The target is MOK protein kinase.

Target sequence: MKNYKAIGKIGEGTFSEVMKMQSLRDGNYYACKQMKQRFESIEQVNNLREIQALRRLNPHPNILMLHEVVFDRKSGSLALICELMDMNIYELIRGRRYPLSEKKIMHYMYQLCKSLDHIHRNGIFHRDVKPENILIKVVKNGLFNKCHQHN

Starting nanobody binder, numbered sequentially along the chain: QVQLQESGGGLVQPGGSLRLSCAASGFTVSDYNMSWVRQAPGEGREWVSSIFTVGNPTYYDDSVKGRFTIARDNVKNTLYLLMDSLKSDDTAVYYCTTLVDGYGEVLLKWVWGQGTQVTVSS

Every structure and binding outcome here is a computer prediction, and none has been measured.

In the starting binder, Glu105 rests on target Val70 and shares a backbone hydrogen bond with Phe71, close to the like charge of Asp72. Binder Gly55 and Tyr103 have no lasting contacts. Is a mutant with p.Gly55Arg, p.Tyr103Gly and p.Glu105Tyr a predicted upgrade or downgrade for binding?

A downgrade, with no reliable bound position. Any benefit from removing the charge near target Asp72 appears to be outweighed, though the blame cannot be divided among the edits. The starting design remains the current lead.

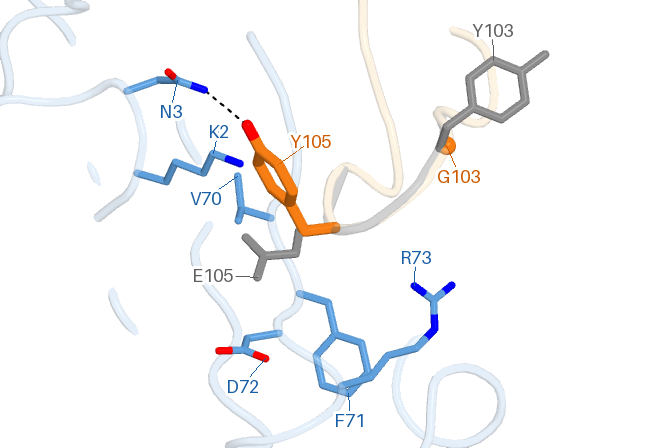
The edits p.Glu105Tyr and p.Tyr103Gly near target Val70, Phe71 and Asp72, with old side chains gray, new ones orange and target residues blue. Only one of the repeated predictions is pictured each time, with dashes for its possible hydrogen bonds; the text goes by what most predictions agree on, which may be fewer bonds.

Binder Leu108, in the CDR3 loop with Glu105, lies against target Arg55, Leu66 and Val69 and bonds to Val69 backbone to backbone. Does p.Leu108Gln, together with p.Glu105Lys beside target Val70, make the modelled association less stable?

Yes, far less stable, and the binder cannot be placed with confidence. Glutamine brings a polar amide to a largely greasy patch, a plausible cost, but the charge reversal at 105 may also contribute.

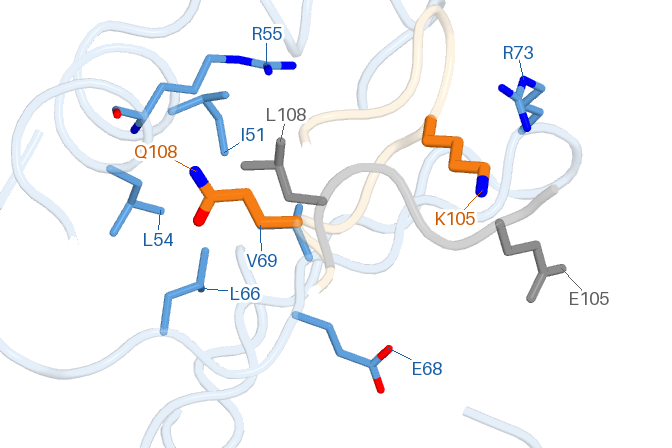
The edits p.Leu108Gln and p.Glu105Lys, overlaid on the earlier pose near target Arg55, Leu66 and Val69.

The binder's small Ser35 sits against target Pro59, while its Val54 has no steady partner. Could you tell me whether p.Ser35Phe with p.Val54Ser improves the predicted affinity?

No, predicted affinity drops sharply, and no convincing complex forms. A phenyl ring probably needs more room than serine occupies beside the proline, although the edit is not tested alone.

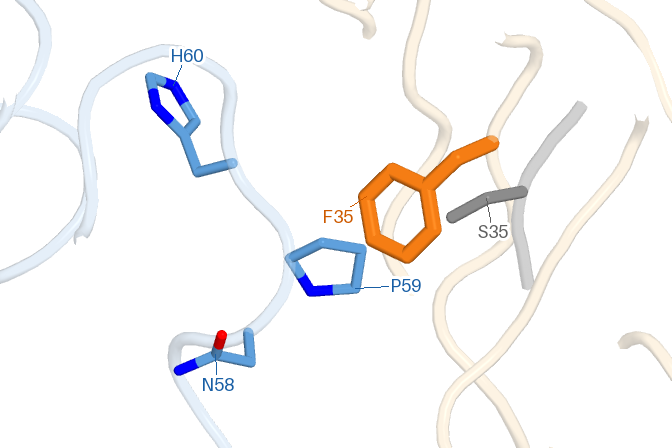
The edit p.Ser35Phe beside target Asn58, Pro59 and His60.

Binder Ser50 grazes the same target Pro59 that Ser35 touches, and binder Leu108 covers target Leu66 and Val69. Suppose p.Ser35Trp, p.Ser50Leu and p.Leu108Val were present. Would this be a poorer binder in the prediction?

Yes, a much poorer one, whose placement is uncertain. Enlarging both serines may crowd the proline, while the shorter valine may fall short of the surface that leucine reaches.

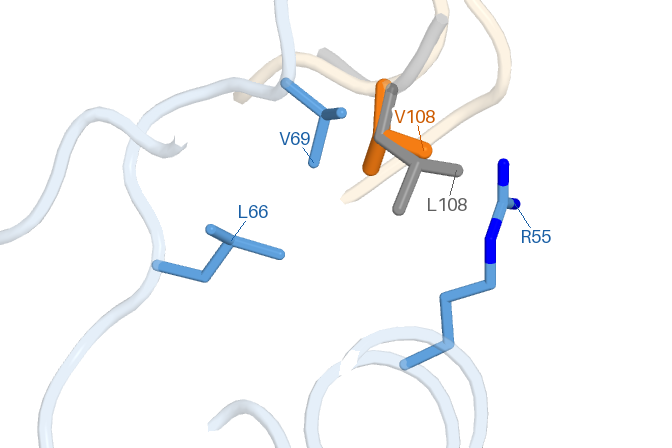
The edit p.Leu108Val with target Arg55, Leu66 and Val69.

Target Arg55 forms a salt bridge with binder Asp101 and also touches binder Leu108. Does a mutant with p.Asp101Glu and p.Leu108Lys gain or lose predicted affinity?

It loses a great deal, leaving no trustworthy pose. Lysine would put a positive charge beside the arginine and its hydrophobic neighbours. Glutamate keeps the negative charge at 101, but its extra length could upset the salt bridge.

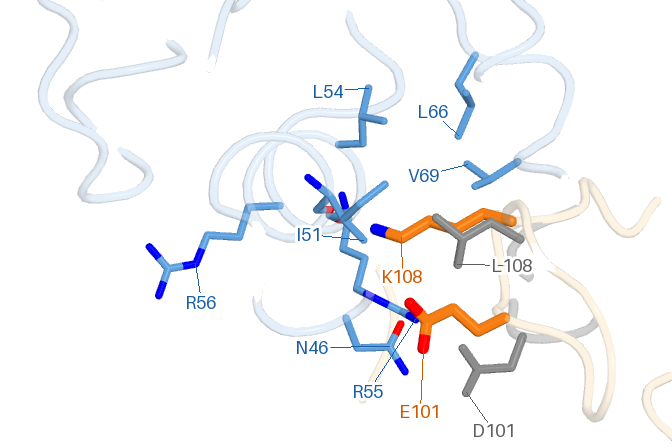
The edits p.Leu108Lys and p.Asp101Glu, overlaid on the earlier pose around target Arg55, Leu66 and Val69.

Binder Leu107 nestles among target Ile42, Val45, Val69 and Phe71, with a backbone hydrogen bond to Val69. For predicted binding, is p.Leu107Ile an upgrade or a downgrade?

A large upgrade, and this mutant becomes the current lead. Isoleucine keeps the backbone bond and the contacts with target Ile42, Val69 and Phe71, but gives up Val45. The contacts alone do not explain the gain. In this setting, branching close to the backbone may favor the extended shape needed to pair with the target's strand.

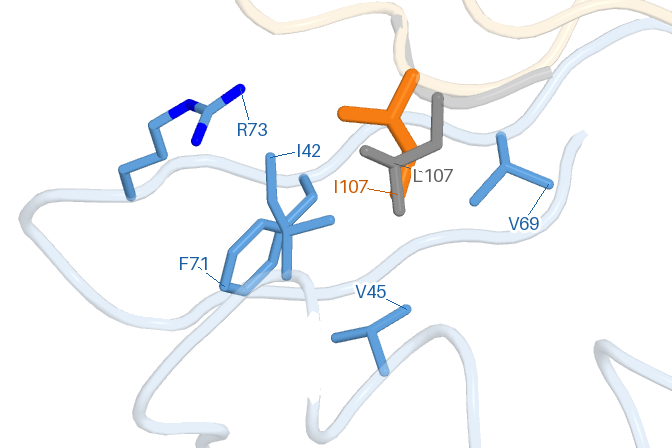
The edit p.Leu107Ile among target Ile42, Val45, Val69 and Phe71.

In the current lead, Phe52 of CDR2 leans on target Arg56, Leu57, Asn58 and His118. Does p.Phe52Tyr make the computed association less stable?

Yes, it becomes less stable, so phenylalanine stays. Tyrosine hydrogen-bonds to the backbone of target Leu57 and Pro59 and to His118, and lies against His118 and Asn122. New hydrogen bonds need not be a net gain: a hydroxyl must shed water to form them, and in this design that cost may go unpaid.

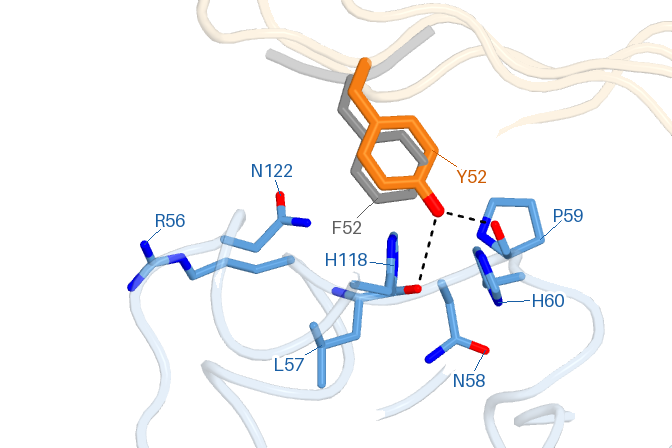
The edit p.Phe52Tyr near target Leu57, Pro59, His118 and Asn122.

Along the target's strand, binder Glu105 touches target Val70, binder Val106 touches target Glu68, and binder Leu108 touches target Val69. Would you kindly say whether p.Glu105Met, p.Val106Ile and p.Leu108Glu together improve the expected affinity?

No, expected affinity falls steeply, and the bound arrangement is unresolved. A carboxylate in leucine's hydrophobic seat is a likely culprit, though the other edits cannot be cleared.

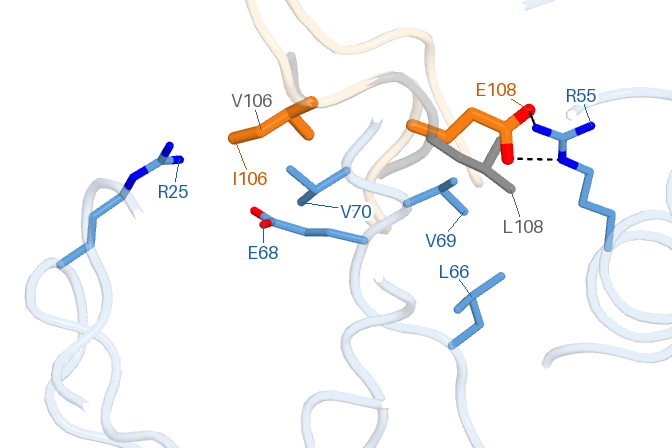
The edits p.Leu108Glu and p.Val106Ile near target Leu66, Glu68 and Val69.

Binder Tyr59, in CDR2, rests against target His118. Suppose p.Tyr59His were present. Would the nanobody be predicted to bind more poorly?

No, about as well as before, and the edit is not kept. Histidine only brushes target His60, and binder Phe52 loses touch with target Arg56. Tyrosine's packing here seems to be dispensable.

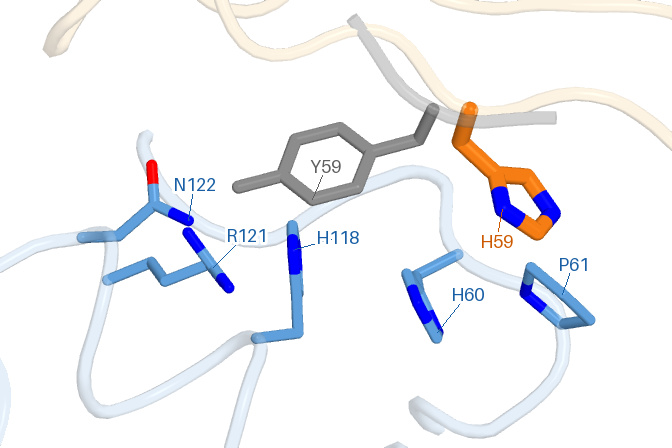
The edit p.Tyr59His near target His60, Pro61 and His118.

Binder Glu105 pairs its backbone with target Phe71, and its neighbour Val106 lies on target Glu68. Can you tell whether p.Glu105Gly with p.Val106Arg gains or loses computed affinity?

It loses heavily, with no dependable docking. Arginine might look like a good partner for Glu68, but nothing here supports that pairing. Glycine could also loosen a stretch of backbone that has to lie in register with the target.

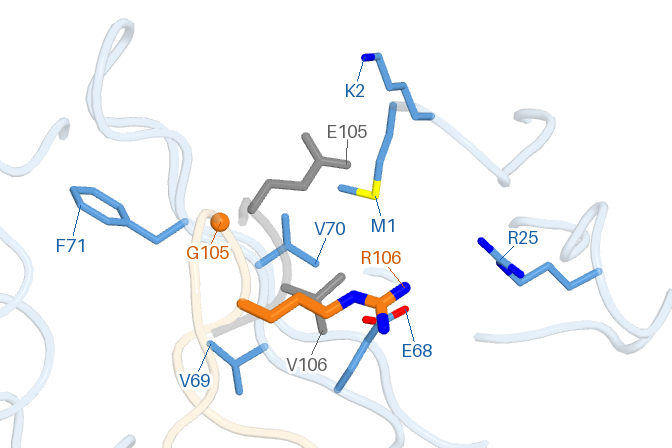
The edits p.Glu105Gly and p.Val106Arg along target Glu68, Val70 and Phe71.

Binder Asn33, in CDR1, hydrogen-bonds to the backbone of target Arg55 and Arg56, while binder Ser50 just reaches target Pro59. Is p.Asn33Gln with p.Ser50Met an upgrade or a downgrade for modelled binding?

A severe downgrade, without a settled pose. Glutamine carries the same amide one carbon farther out, which may spoil its alignment with the target backbone. Methionine may also be too large for the space by the proline.

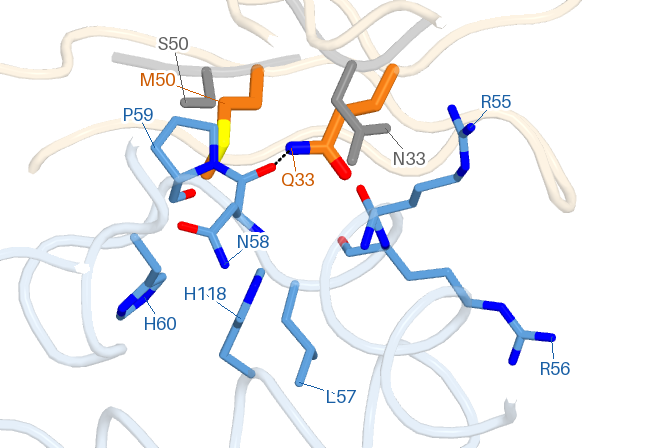
The edits p.Asn33Gln and p.Ser50Met near target Arg55, Arg56 and Pro59.

Binder Glu105, which meets target Val70 and Phe71, has so far changed only alongside other residues. Does p.Glu105Ile alone make the predicted association less stable?

Yes, much less stable, and the interface can no longer be modelled with confidence. The side chain evidently matters, even though the hydrogen bond to Phe71 uses the backbone. The contacts do not reveal why glutamate is preferred, since isoleucine ordinarily suits both a strand and a neighbouring valine.

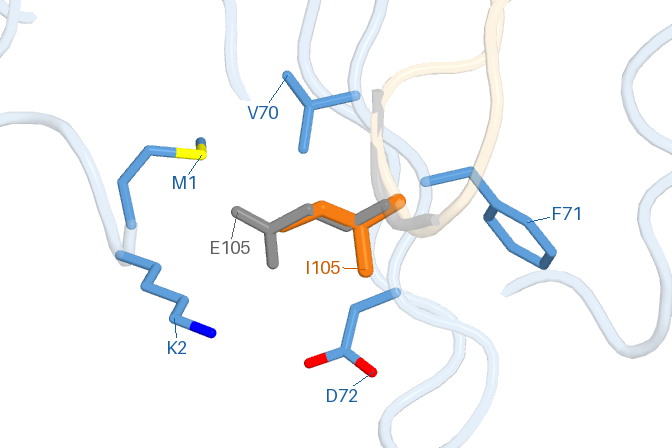
The edit p.Glu105Ile near target Lys2, Val70, Phe71 and Asp72.

Binder Leu108 still fills the space by target Arg55, Leu66 and Val69. May I ask whether p.Leu108Asp, on its own, improves the computed affinity?

No, computed affinity plunges, and no credible pose remains. The nearby arginine apparently cannot compensate for putting a short, charged side chain against hydrophobic residues. This single edit strengthens the suspicion that glutamine, lysine and glutamate at 108 hurt the earlier mutants.

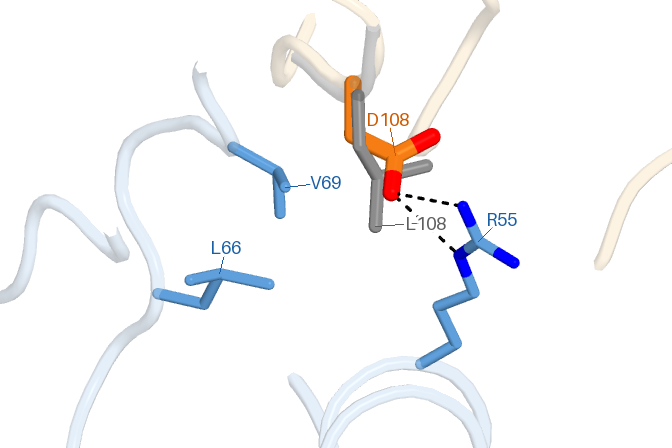
The edit p.Leu108Asp beside target Arg55, Leu66 and Val69.

Binder Trp110 spreads over target Asn58, Pro59, Met65 and His67 and hydrogen-bonds to the Leu66 backbone. Binder Phe52 lies between target Leu57 and His118, and binder Ile107 touches target Ile42, Val69 and Phe71. Suppose p.Phe52Tyr, p.Ile107Leu and p.Trp110Met were present. Would you expect a poorer binder?

No, the prediction is a better one, and all three edits pass into the current lead. Tyr52 again bonds to target Leu57, Pro59 and His118, and Leu107 holds target Ile42 and Val69. Met110 lies against target Asn58, Leu66 and His67 and pairs its backbone with His67, perhaps extending the strand pairing. Elsewhere binder Leu99 gains target Leu54, while binder Trp47, Tyr59 and Leu108 lose some packing.

No single edit can take the credit. Tyr52 and Leu107 are each the less favored choice in the earlier single comparisons, so their effects may depend on the surrounding residues.

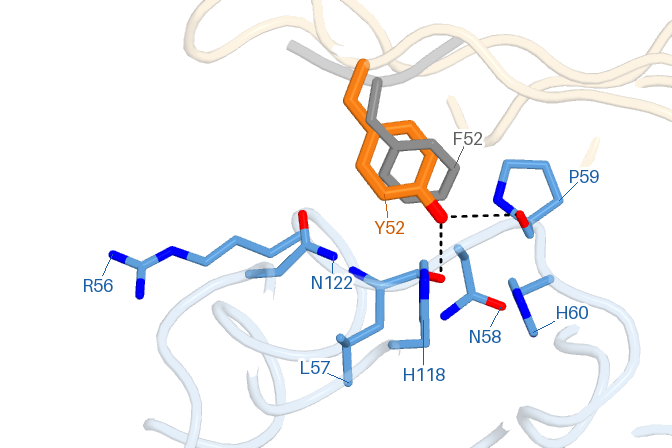
The edit p.Phe52Tyr with target Leu57, Pro59, His118 and Asn122.

Binder Leu108 now contacts target Arg55 and Val69, and binder Thr98 skims target Pro59. Does a mutant with p.Thr98Asn and p.Leu108Ile gain or lose modelled affinity?

It loses by a wide margin and has no clear bound position. Isoleucine is as greasy as leucine, so shape may matter at 108: like the valine tried earlier, it branches next to the backbone. Neither is tested alone, however, and Asn98 could be responsible here.

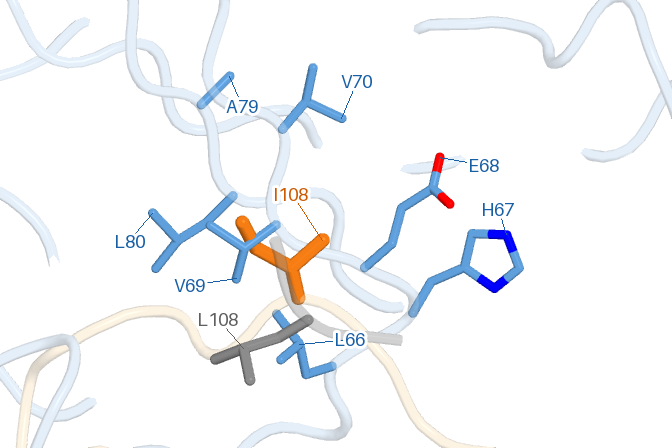
The edit p.Leu108Ile, overlaid on the earlier pose near target Leu66, His67, Glu68 and Val69.

Binder Asn33 bonds to the backbone of target Arg55, Arg56 and Asn58, binder Tyr52 bonds to target Leu57, Pro59 and His118, and binder Leu108 sits on target Val69. Taken together, are p.Asn33Ser, p.Tyr52Leu and p.Leu108Phe a predicted upgrade or downgrade for binding?

A downgrade, so the current lead stands. Phe108 keeps the backbone bond and touches target Ile51, Arg55, Leu66 and Val69, suggesting that a larger hydrophobic group can fit. But Ser33 holds nothing steadily and Leu52 only grazes target Asn122. The lost hydrogen bonds plausibly outweigh the added packing.

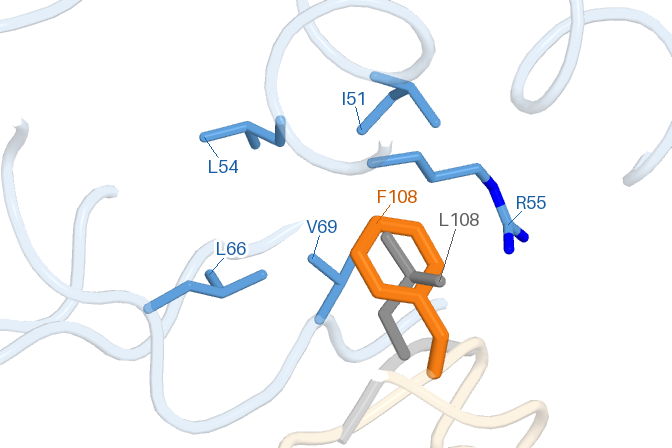
The edit p.Leu108Phe among target Ile51, Arg55, Leu66 and Val69.

In the current lead, Tyr59 makes only glancing contact with target Arg121 and Asn122, while Met110 lies along target Asn58, Leu66 and His67. Do p.Tyr59His and p.Met110Trp make the modelled association less stable?

No, it becomes more stable, and this mutant takes over as the current lead. The binder shifts, settling His59 against target His60 and Pro61. Trp110 covers target Asn58, Pro59, Met65 and His67 and bonds to the Leu66 backbone. Binder Trp47 moves from target Pro61 to Pro59 and Met65. Binder Tyr52 gains packing on target Pro59 but loses its bond to Leu57, and binder Ser35 eases away from Pro59.

Gathering aromatic rings around that proline may explain the gain, but the two edits' shares cannot be separated.

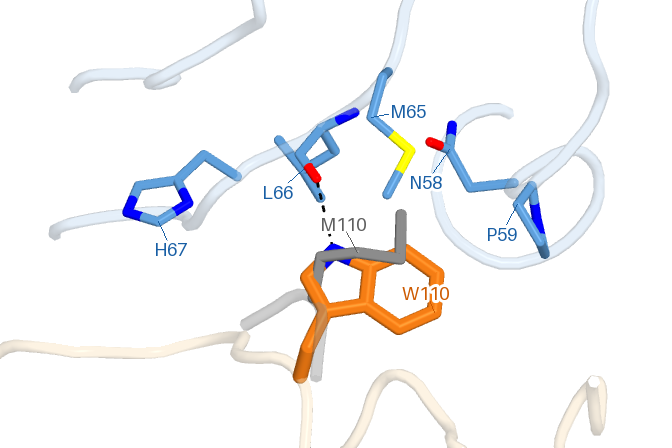
The edit p.Met110Trp with target Asn58, Pro59, Met65, Leu66 and His67.

Binder Tyr52 now presses on target Pro59, His118 and Asn122 and bonds to the proline's backbone, while binder Ser35 scarcely reaches that proline. Could you tell me whether p.Ser35Gly with p.Tyr52Asp improves the predicted affinity?

No, predicted affinity drops a long way. Gly35 stays in faint contact, but Asp52 finds no steady partner, and binder Val54 lets go of target Arg56 and Asn122. New hydrogen bonds from binder Ser50 to target Pro59 and from binder Asp62 to target Tyr110 do not rescue the mutant. Losing the ring at 52 is the likeliest cause, consistent with the earlier mutant carrying leucine there.

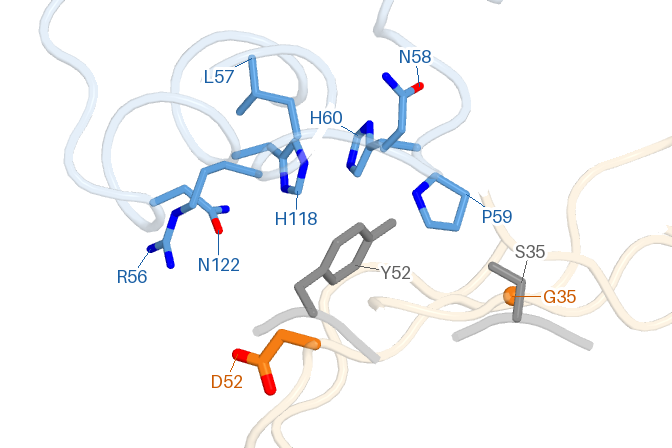
The edits p.Tyr52Asp and p.Ser35Gly near target Pro59, His118 and Asn122.

The best design overall is therefore the lead reached through p.Tyr59His and p.Met110Trp: QVQLQESGGGLVQPGGSLRLSCAASGFTVSDYNMSWVRQAPGEGREWVSSIYTVGNPTHYDDSVKGRFTIARDNVKNTLYLLMDSLKSDDTAVYYCTTLVDGYGEVLLKWVWGQGTQVTVSS

It has a confidently modelled interface and is predicted to bind far better than the start. With positions 107 and 110 back at their original residues, it differs only by p.Phe52Tyr and p.Tyr59His. Neither helps alone in the Ile107 design, a reminder that an edit's value in one setting may not carry over to another.

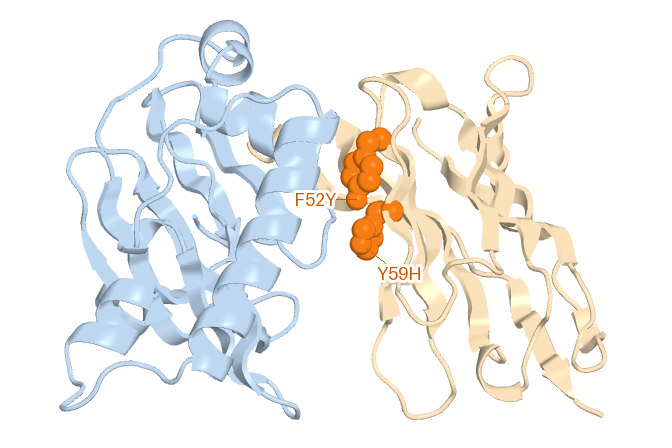
The whole final complex, with the target pale blue, the binder pale orange and the side chains that differ from the start as orange spheres.

Against this target, the predictions favor a CDR3 that pairs backbone to backbone with the strand at target Val69 and Phe71. That stretch of the binder does best with glutamate at 105, leucine or isoleucine at 107 facing target Ile42 and Val69, and leucine at 108. Every lead also keeps binder Asp101, the salt-bridge partner of target Arg55.

Around the target's Pro59 loop, they favor aromatic side chains: binder Trp47, a ring at 52 reaching target His118, and, in the best combination, Tyr52 with His59 and Trp110, although methionine also serves at 110. Binder Asn33 supplies a short amide for bonding to the target backbone.

The predictions disfavor aspartate at binder position 108 and isoleucine at 105 most directly. On the weaker evidence of combined edits, they also argue against other replacements of Glu105, polar or beta-branched residues at 108, bulk at 35 and 50, changes to Asn33, and loss of the ring at 52.